The target is a DUF4412 domain-containing protein from Alphaproteobacteria.

Target sequence: MTSRFLPIFRRGYEAGARRRAGAGLLLLAMSTAPGFAATPRLLPDRDASAIYQVSQPGKPEQTWRIRFDAAAGLVRATSLSGTPMPMTALLDLHSGRAQLVLPQMHALVNVPGLSGAMGQVMAMRGAHFTPLGTATIAGYRCTRYLVLRRNASGTACLTPDGFALAASGSDPHGRVSVQALSLHIGPQPAGDFEPPMGYSEVTLPPQMLASLLGQ

Starting minibinder: MLLIILFILALANFIDKQYKKSGNDEEAWKRLKNFAKKIKNGDDDDDTKDVLDELKRAFSFFFSFV

A model of the two together, with the target as the first chain:
Amino acid sequence: MTSRFLPIFRRGYEAGARRRAGAGLLLLAMSTAPGFAATPRLLPDRDASAIYQVSQPGKPEQTWRIRFDAAAGLVRATSLSGTPMPMTALLDLHSGRAQLVLPQMHALVNVPGLSGAMGQVMAMRGAHFTPLGTATIAGYRCTRYLVLRRNASGTACLTPDGFALAASGSDPHGRVSVQALSLHIGPQPAGDFEPPMGYSEVTLPPQMLASLLGQ
Amino acid sequence: MLLIILFILALANFIDKQYKKSGNDEEAWKRLKNFAKKIKNGDDDDDTKDVLDELKRAFSFFFSFV
């Protein structure tokens, strides 16, 4: 970004001629710098199903299937392996509702306190994305970014459609990483995004997670 | 998509912690129900503080990006 500031001050140049046609072309070429748009797309605009591999310090490697309905803002994430019990997360990004389905307990955990925080979190306002090049992951091209926000840094490889095919970052206990093993873009069954009936429910207090997010 | 994955992992890690402390599904569920009830009632005992600290720790990486 900084290199863009230079030309304005060459005032000096009034001279030269209007040659400028060449100079103007160079300035226009600079406008094609990668990552010039401040924030890449962070929420997918296409329906899809993906399988992710997750590595975390001190934990078994996990795999998760994530299904996404872009128009409805619905997410279903199901653990396939590496978690201590089977679980499914159901997210409604428009309302900010979240549910965690625990079949072995016949239980639903409702997390209602994220509605406003979810919107801000998903927007990642104030984050800086610096392009680092491209990669191909799970058969899709993505742009790698260095991601910087107040208290954190990490990397992510993002498609133009808003899919994250890889991401990594460090916390005090070591490196956390996520990588897509597969991505299939296409419609997802509407019934997949509904919780089971007849489960016991608990609802976490609305202010609990919001206070942790600083809302 | 990035933060969706991190949020899901934070929730999963919180549940994993409750399961490990209790050792079985039934006790893990009782622990979650008791925690939700106590927080709703405003109770501030040591068990409630421990679960709240575990929640904060599970979400610490997610909060790093928020």
């Amino acid at each position: 970004m900084t290199s863009r500031f230079l030309p304005i001050f060459r005032r000096g140049y009034e001279a030269g001629a209007r040659r400028r046609a060449g100079a103007g072309l160079l300035l226009l070429a600079m406008s094609t710098a990668p990552g010039f748009a401040a924030t890449p797309r962070l929420l997918p605009d296409r329906d899809a199903s993906a399988i992710y591999q997750v590595s975390q310090p001190g934990k078994p490697e996990q795999t998760w299937r994530i299904r996404f309905d872009a128009a409805a803002g619905l997410v279903r994430a199901t653990s396939l392996s590496g978690t201590p019990m089977p679980m499914t997360a159901l997210l409604d990004l428009h309302s900010g509702r979240a549910q965690l389905v625990l079949p072995q307990m016949h239980a639903l955990v409702n997390v209602p306190g994220l509605s406003g925080a979810m919107g801000q979190v998903m927007a990642m306002r104030g984050a800086h994305f610096t392009p680092l090049g491209t990669a191909t992951i799970a058969g899709y091209r993505c742009t790698r970014y260095l991601v910087l926000r107040r208290n954190a840094s990490g990397t992510a490889c993002l498609t133009p459609d808003g899919f994250a095919l890889a991401a990594s970052g460090s916390d005090p206990h070591g490196r956390v990483s996520v990588q897509a093993l597969s991505l299939h873009i296409g419609p997802q069954p509407a019934g997949d995004f509904e919780p089971p009936m007849g489960y016991s429910e608990v609802t976490l207090p609305p202010q609990m997670l919001a206070s942790l997010l600083g809302q | 998509m990035l933060l969706i994955i991190l949020f899901i992992l934070a929730l999963a890690n919180f549940i994993d912690k409750q399961y490990k402390k209790s050792g079985n599904d039934e006790e893990a569920w009782k622990r979650l129900k008791n925690f939700a009830k106590k927080i709703k009632n405003g109770d501030d005992d040591d068990d409630t503080k421990d679960v709240l600290d575990e929640l904060k720790r599970a979400f610490s990486f997610f909060f790093s990006f928020v």

All structures and outcomes here were computed by a structure prediction model, and real binding may differ.

Introducing L11I and F62M was predicted to lower binding relative to the starting design, the initial incumbent. In the binder's first helix, I11 sat closer to target L100 than the leucine had, while M62, in the third helix, kept the phenylalanine's contact with target V121. Binder I4 and F35 lost hydrophobic contacts with target L43 and L204, which may have contributed. Both mutations were dropped.

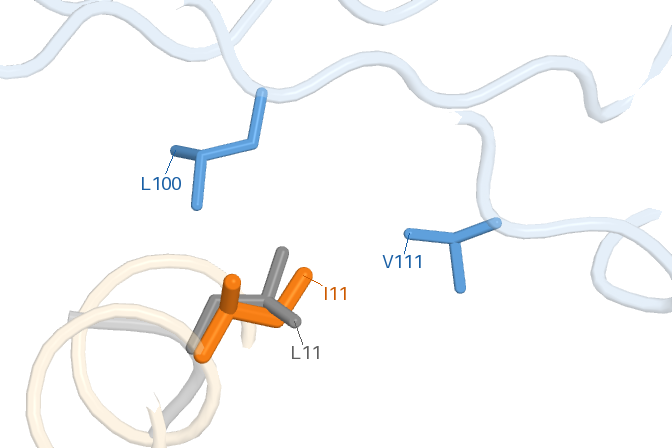
L11I beside target L100 and V111, with the old side chain gray, the new one orange and target residues blue. Here and below, any dashes link polar atoms that lie close in one sampled model; the description keeps to bonds found in a majority of the models.

The candidate with A28P and F59I was a far weaker predicted hit than the incumbent. Both positions actually gained contact, P28 with target M105 and I59 with target L212, though binder F61 slipped off target G169 and S170. Proline lacks a backbone NH and may have strained the second helix, but its effect wasn't separated from that of F59I.

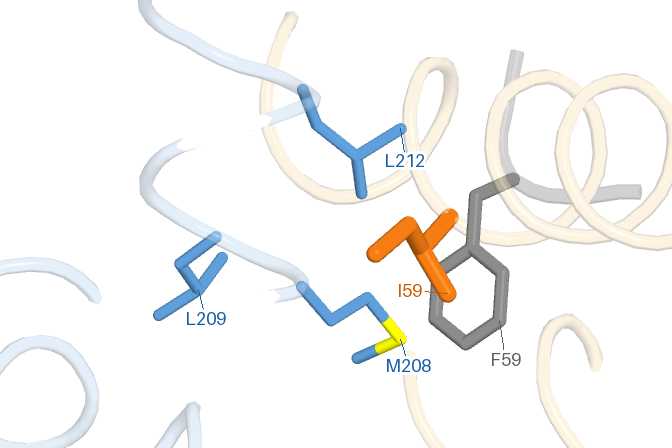
F59I with target M208, L209 and L212.

What L2T and I8W did to predicted binding was weaken it sharply. The model could not place this binder reliably, leaving no new contacts to read. Binder I8 had nestled against target W64, A77 and A89, where tryptophan was plausibly too bulky. Threonine also made the lightly engaged position 2 more polar.

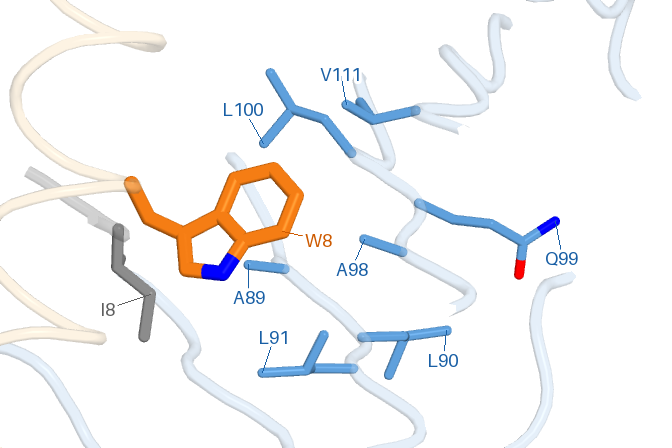
I8W with target A89, L91, A98, L100 and their neighbours.

Introducing F61I and V66A was expected to raise binding. The smaller, branched I61 traded target G169, S170 and D171 for G174 and R175, keeping V176. At the binder's C-terminus, A66 gave up target V121 but retained the backbone hydrogen bond to R149. Binder L2 also settled against target M124, L158 and A164, so the trimming may have let the binder seat better. This became the incumbent.

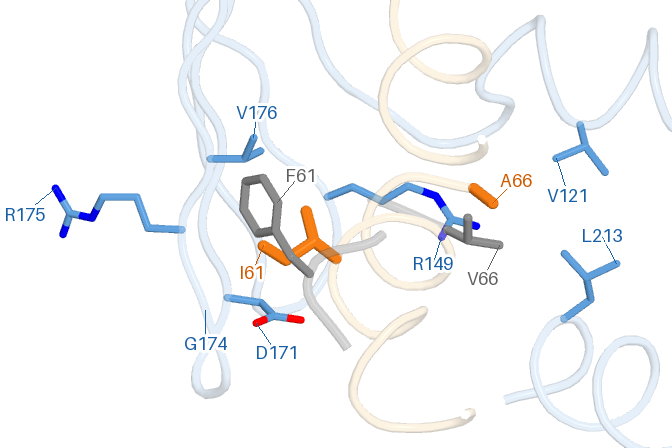
F61I and V66A among target residues including V121, R149, G174, R175 and V176.

With L2F and W29K, the binder was a stronger predicted hit than the incumbent. Position 2 switched from target M124, A156, L158 and A164 to A167, S168, G169 and V178, a stretch whose small residues could leave room for a ring. In the second helix, K29 covered less of the target than tryptophan had, but stayed on M105 and A107 and hydrogen-bonded to the M105 backbone. Binder Y19 also gained a hydrogen bond to target Q104. Both mutations were carried forward.

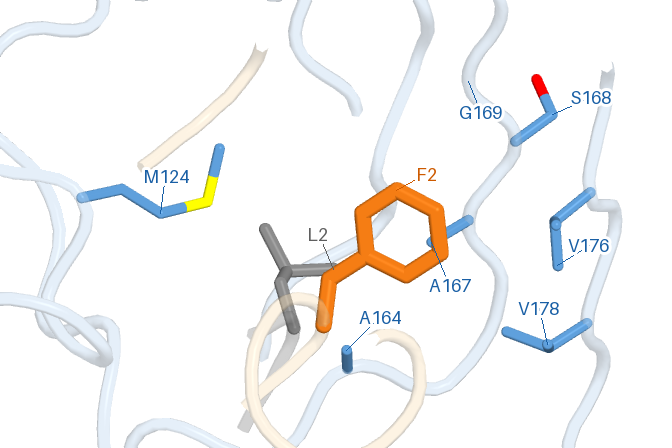
L2F with target A167, S168, G169, V178 and surrounding residues.

D16T and L32I, in the model, left binding about as it was. Binder T16 rested on target P84 just as the aspartate had, and I32, like the leucine, only grazed target V202 and L204. With so little changed at the interface, the tie was unsurprising, and the incumbent stayed.

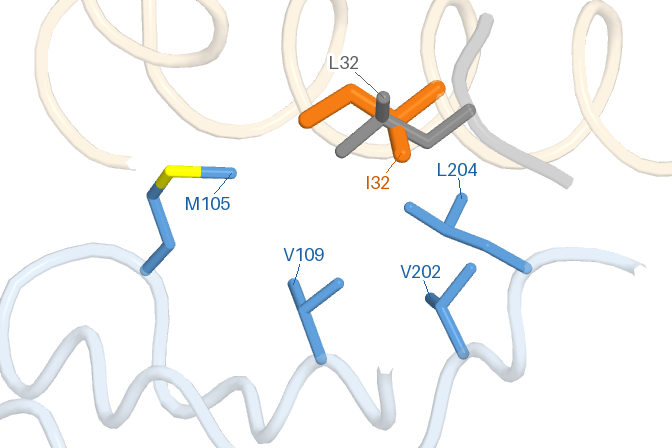
L32I near target M105, V109, V202 and L204.

Introducing I4R and F63Y was predicted to lower binding greatly. Binder I4 had occupied a hydrophobic patch formed by target L43, V75, L93 and M122. Arginine kept only M122 of these and reached toward the backbone of target D92 and R97. Y63 stayed on target L212 and L213, swapping a hydrogen bond with R150 for one with L212. The pose shifted, and binder M1 lost its backbone pairing with target L42. A charge in that greasy patch seemed the likelier culprit.

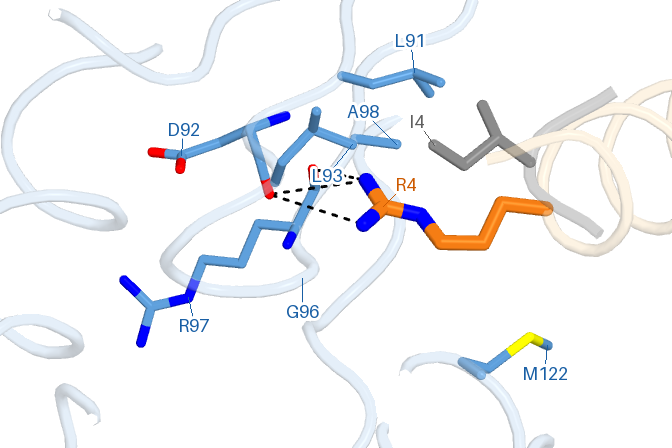
I4R with target D92, L93, R97, M122 and neighbours, the old binder overlaid on the new pose.

The L9V and I15A candidate came out as a weaker predicted hit than the incumbent. Both mutations shortened side chains on the first helix. V9 held target V54 but no longer reached W64, while A15 lost L102 and only brushed L100. Poorer hydrophobic filling probably explained the decline, along with the lost hydrogen bond from binder Y19 to target Q104.

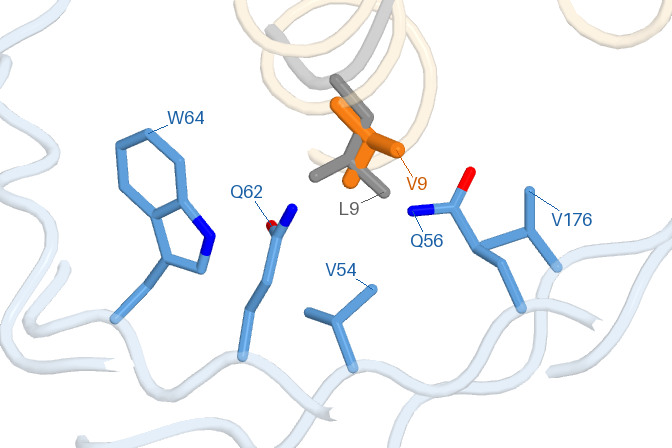
L9V with target V54, Q56, Q62, W64 and V176.

What F2L and I61M did to computed binding was leave it roughly unchanged. L2 withdrew from the ring's site around target S168 and G169, while the flexible M61 spread across target G169, S170, D171 and V176. One change may have offset the other, or both positions may simply have been tolerant. Neither was kept.

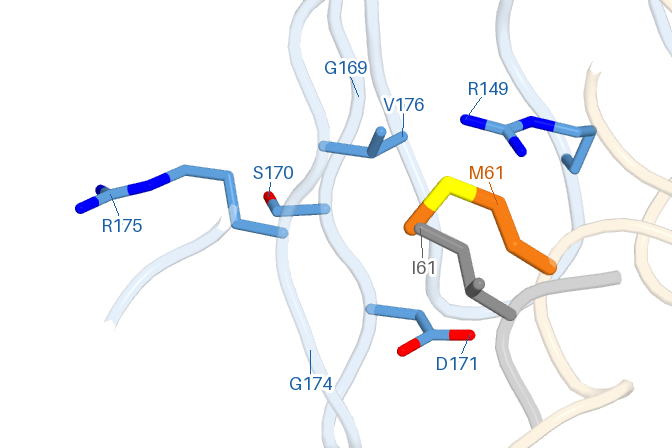
I61M with target G169, S170, D171, V176 and nearby residues.

Introducing M1L and D16K was expected to lower binding. Binder L1 preserved the backbone bond to target L42 but lost F68 and A164, which the longer methionine had reached. K16 still touched target P84, and binder N13 lost its hydrogen bond to target Q56. The lysine may also have been unwelcome near target K59, which had formed a salt bridge with binder D16 in the starting design.

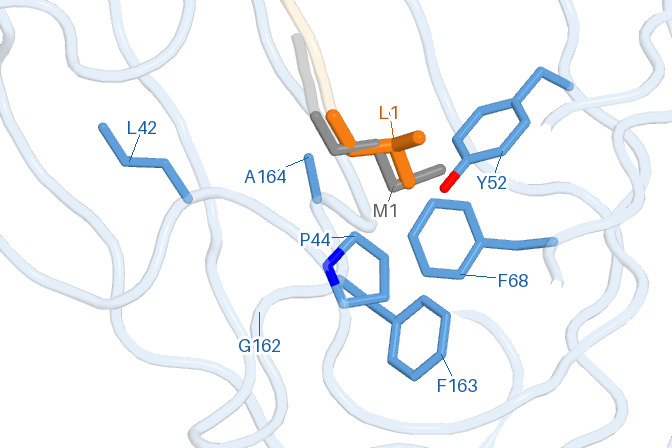
M1L with target L42, P44, Y52, F68, G162, F163 and A164.

A binder carrying I5L and L55G was a much weaker predicted hit than the incumbent. L5 kept target Y52 and I66 but lost V178. In the third helix, glycine removed the side chain that had lain against target M208 and L212. Because glycine also tends to destabilize helices, it was the more obvious suspect, though neither mutation was tried alone.

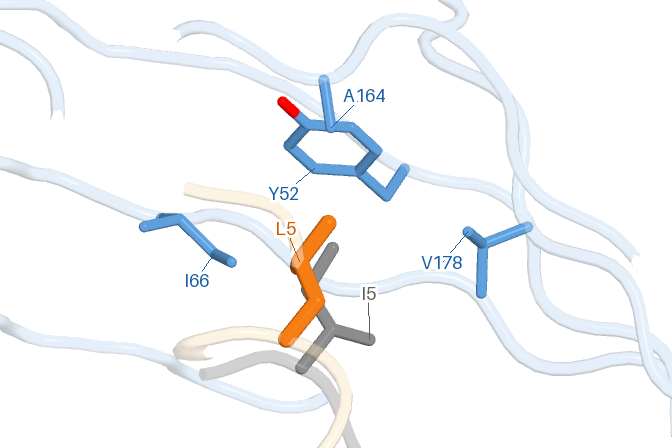
I5L with target Y52, I66, A164 and V178.

The predicted effect of D16T and L55F was to strengthen binding. Binder T16 again simply rested on target P84. F55 kept target M208 and L212 and added L209, covering more of that hydrophobic helix, while binder F14 and F35 picked up target M208 and L204. Since D16T had earlier been part of a tie, the larger ring probably supplied the gain. This candidate took over as incumbent.

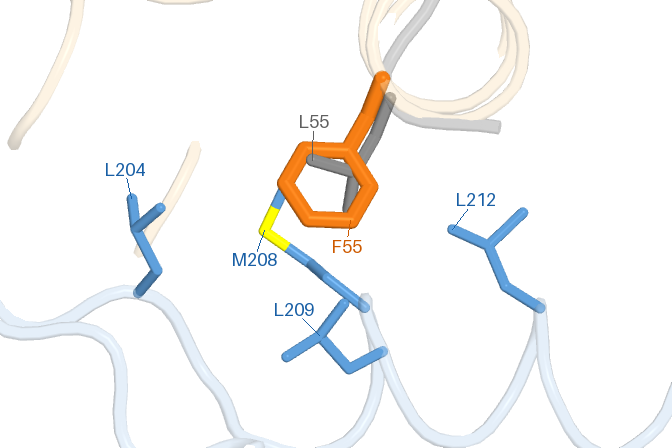
L55F with target L204, M208, L209 and L212.

Introducing F7Y and I61V was predicted to leave binding essentially intact. In the first helix, Y7 stayed on target L91 and exchanged A98 and M122 for M118. The shorter V61 gave up the isoleucine's contacts and lay against target G174. That this cost so little suggested some latitude at both positions. The incumbent was retained.

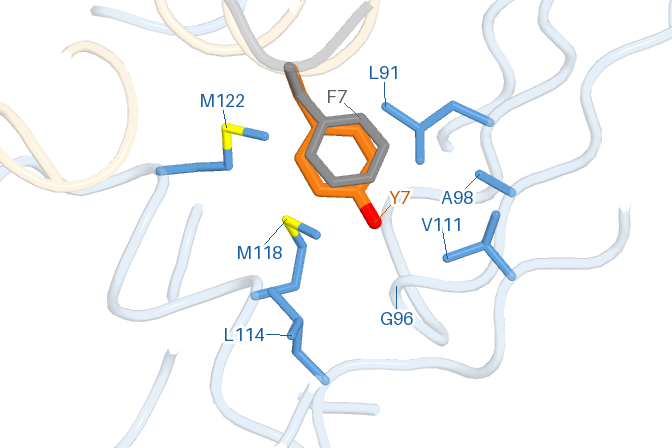
F7Y with target L91, A98, M118, M122 and their neighbours.

With N41D and A58N, the candidate was a predicted hit comparable to the incumbent. Binder position 41, in the second helix, had no consistent target contact before or after, and N58, in the third, merely came within reach of target K59. Both seemed too peripheral to matter much, and neither was adopted.

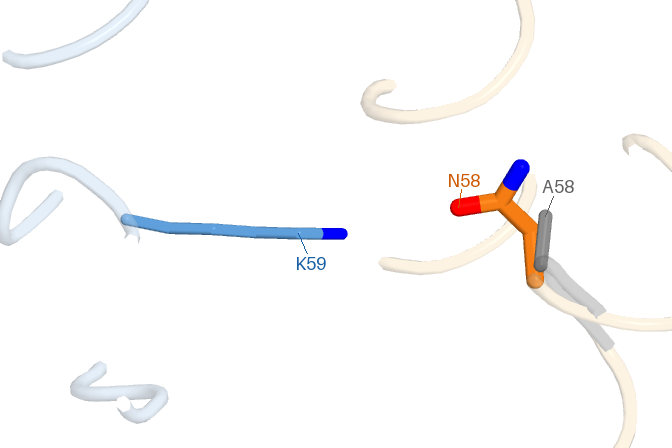
A58N near target K59.

What Y19M and F65E did to modelled binding was weaken it severely. M19 kept target M85 and M105 and added L102, but lost tyrosine's hydrogen bond to Q104. Binder F65 had lain against target M124, V147, A152, S153 and G169. Glutamate abandoned that site and only skirted target R125, R149 and R150, whose positive charges apparently could not make up for the losses. Both mutations were discarded.

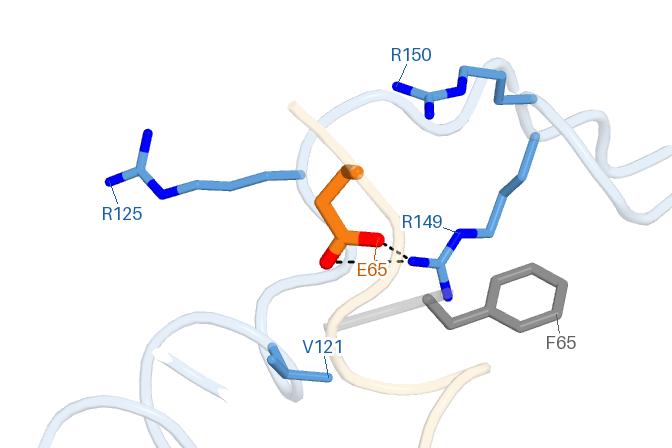
F65E with target V121, R125, R149 and R150, the old binder overlaid on the new pose.

The best design overall carried L2F, D16T, W29K, L55F, F61I and V66A. It was predicted to bind far better than the start, with a confidently modelled interface.

Final sequence: MFLIILFILALANFITKQYKKSGNDEEAKKRLKNFAKKIKNGDDDDDTKDVLDEFKRAFSIFFSFA

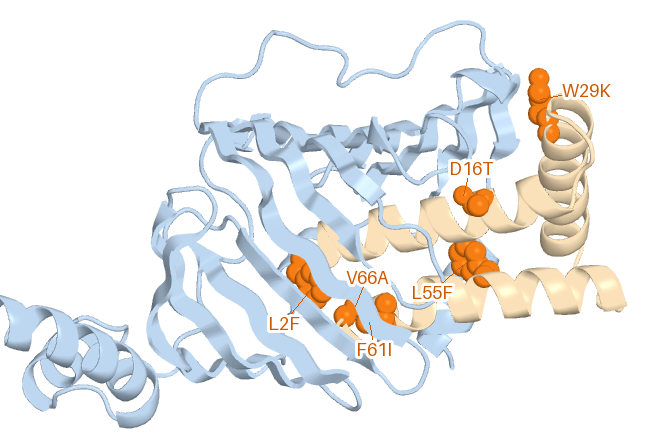
The final complex, with the target pale blue, the binder pale orange and side chains that differ from the start as orange spheres.

The predictions favored a largely hydrophobic binder, although paired mutations make each position's role an inference. On the N-terminal side, they favored M1 paired with the backbone of target L42, aliphatic I4, I5 and I8 against the target's hydrophobic strands, and enough bulk at binder 9 and 15 to reach target W64 and L102. At the other end, they favored a large hydrophobe at binder 55 against target M208, L209 and L212, and an aromatic at 65 near target V147 and A152. Hydrogen bonds from binder Y19 and K29 to target Q104 and the M105 backbone accompanied the better designs.

Binder positions 2, 7, 32, 41, 58 and 61 looked more forgiving. The changes to avoid, judging by the steepest predicted losses, were a charge at binder 4 or 65, an oversized side chain at 8, and proline or glycine within the helices.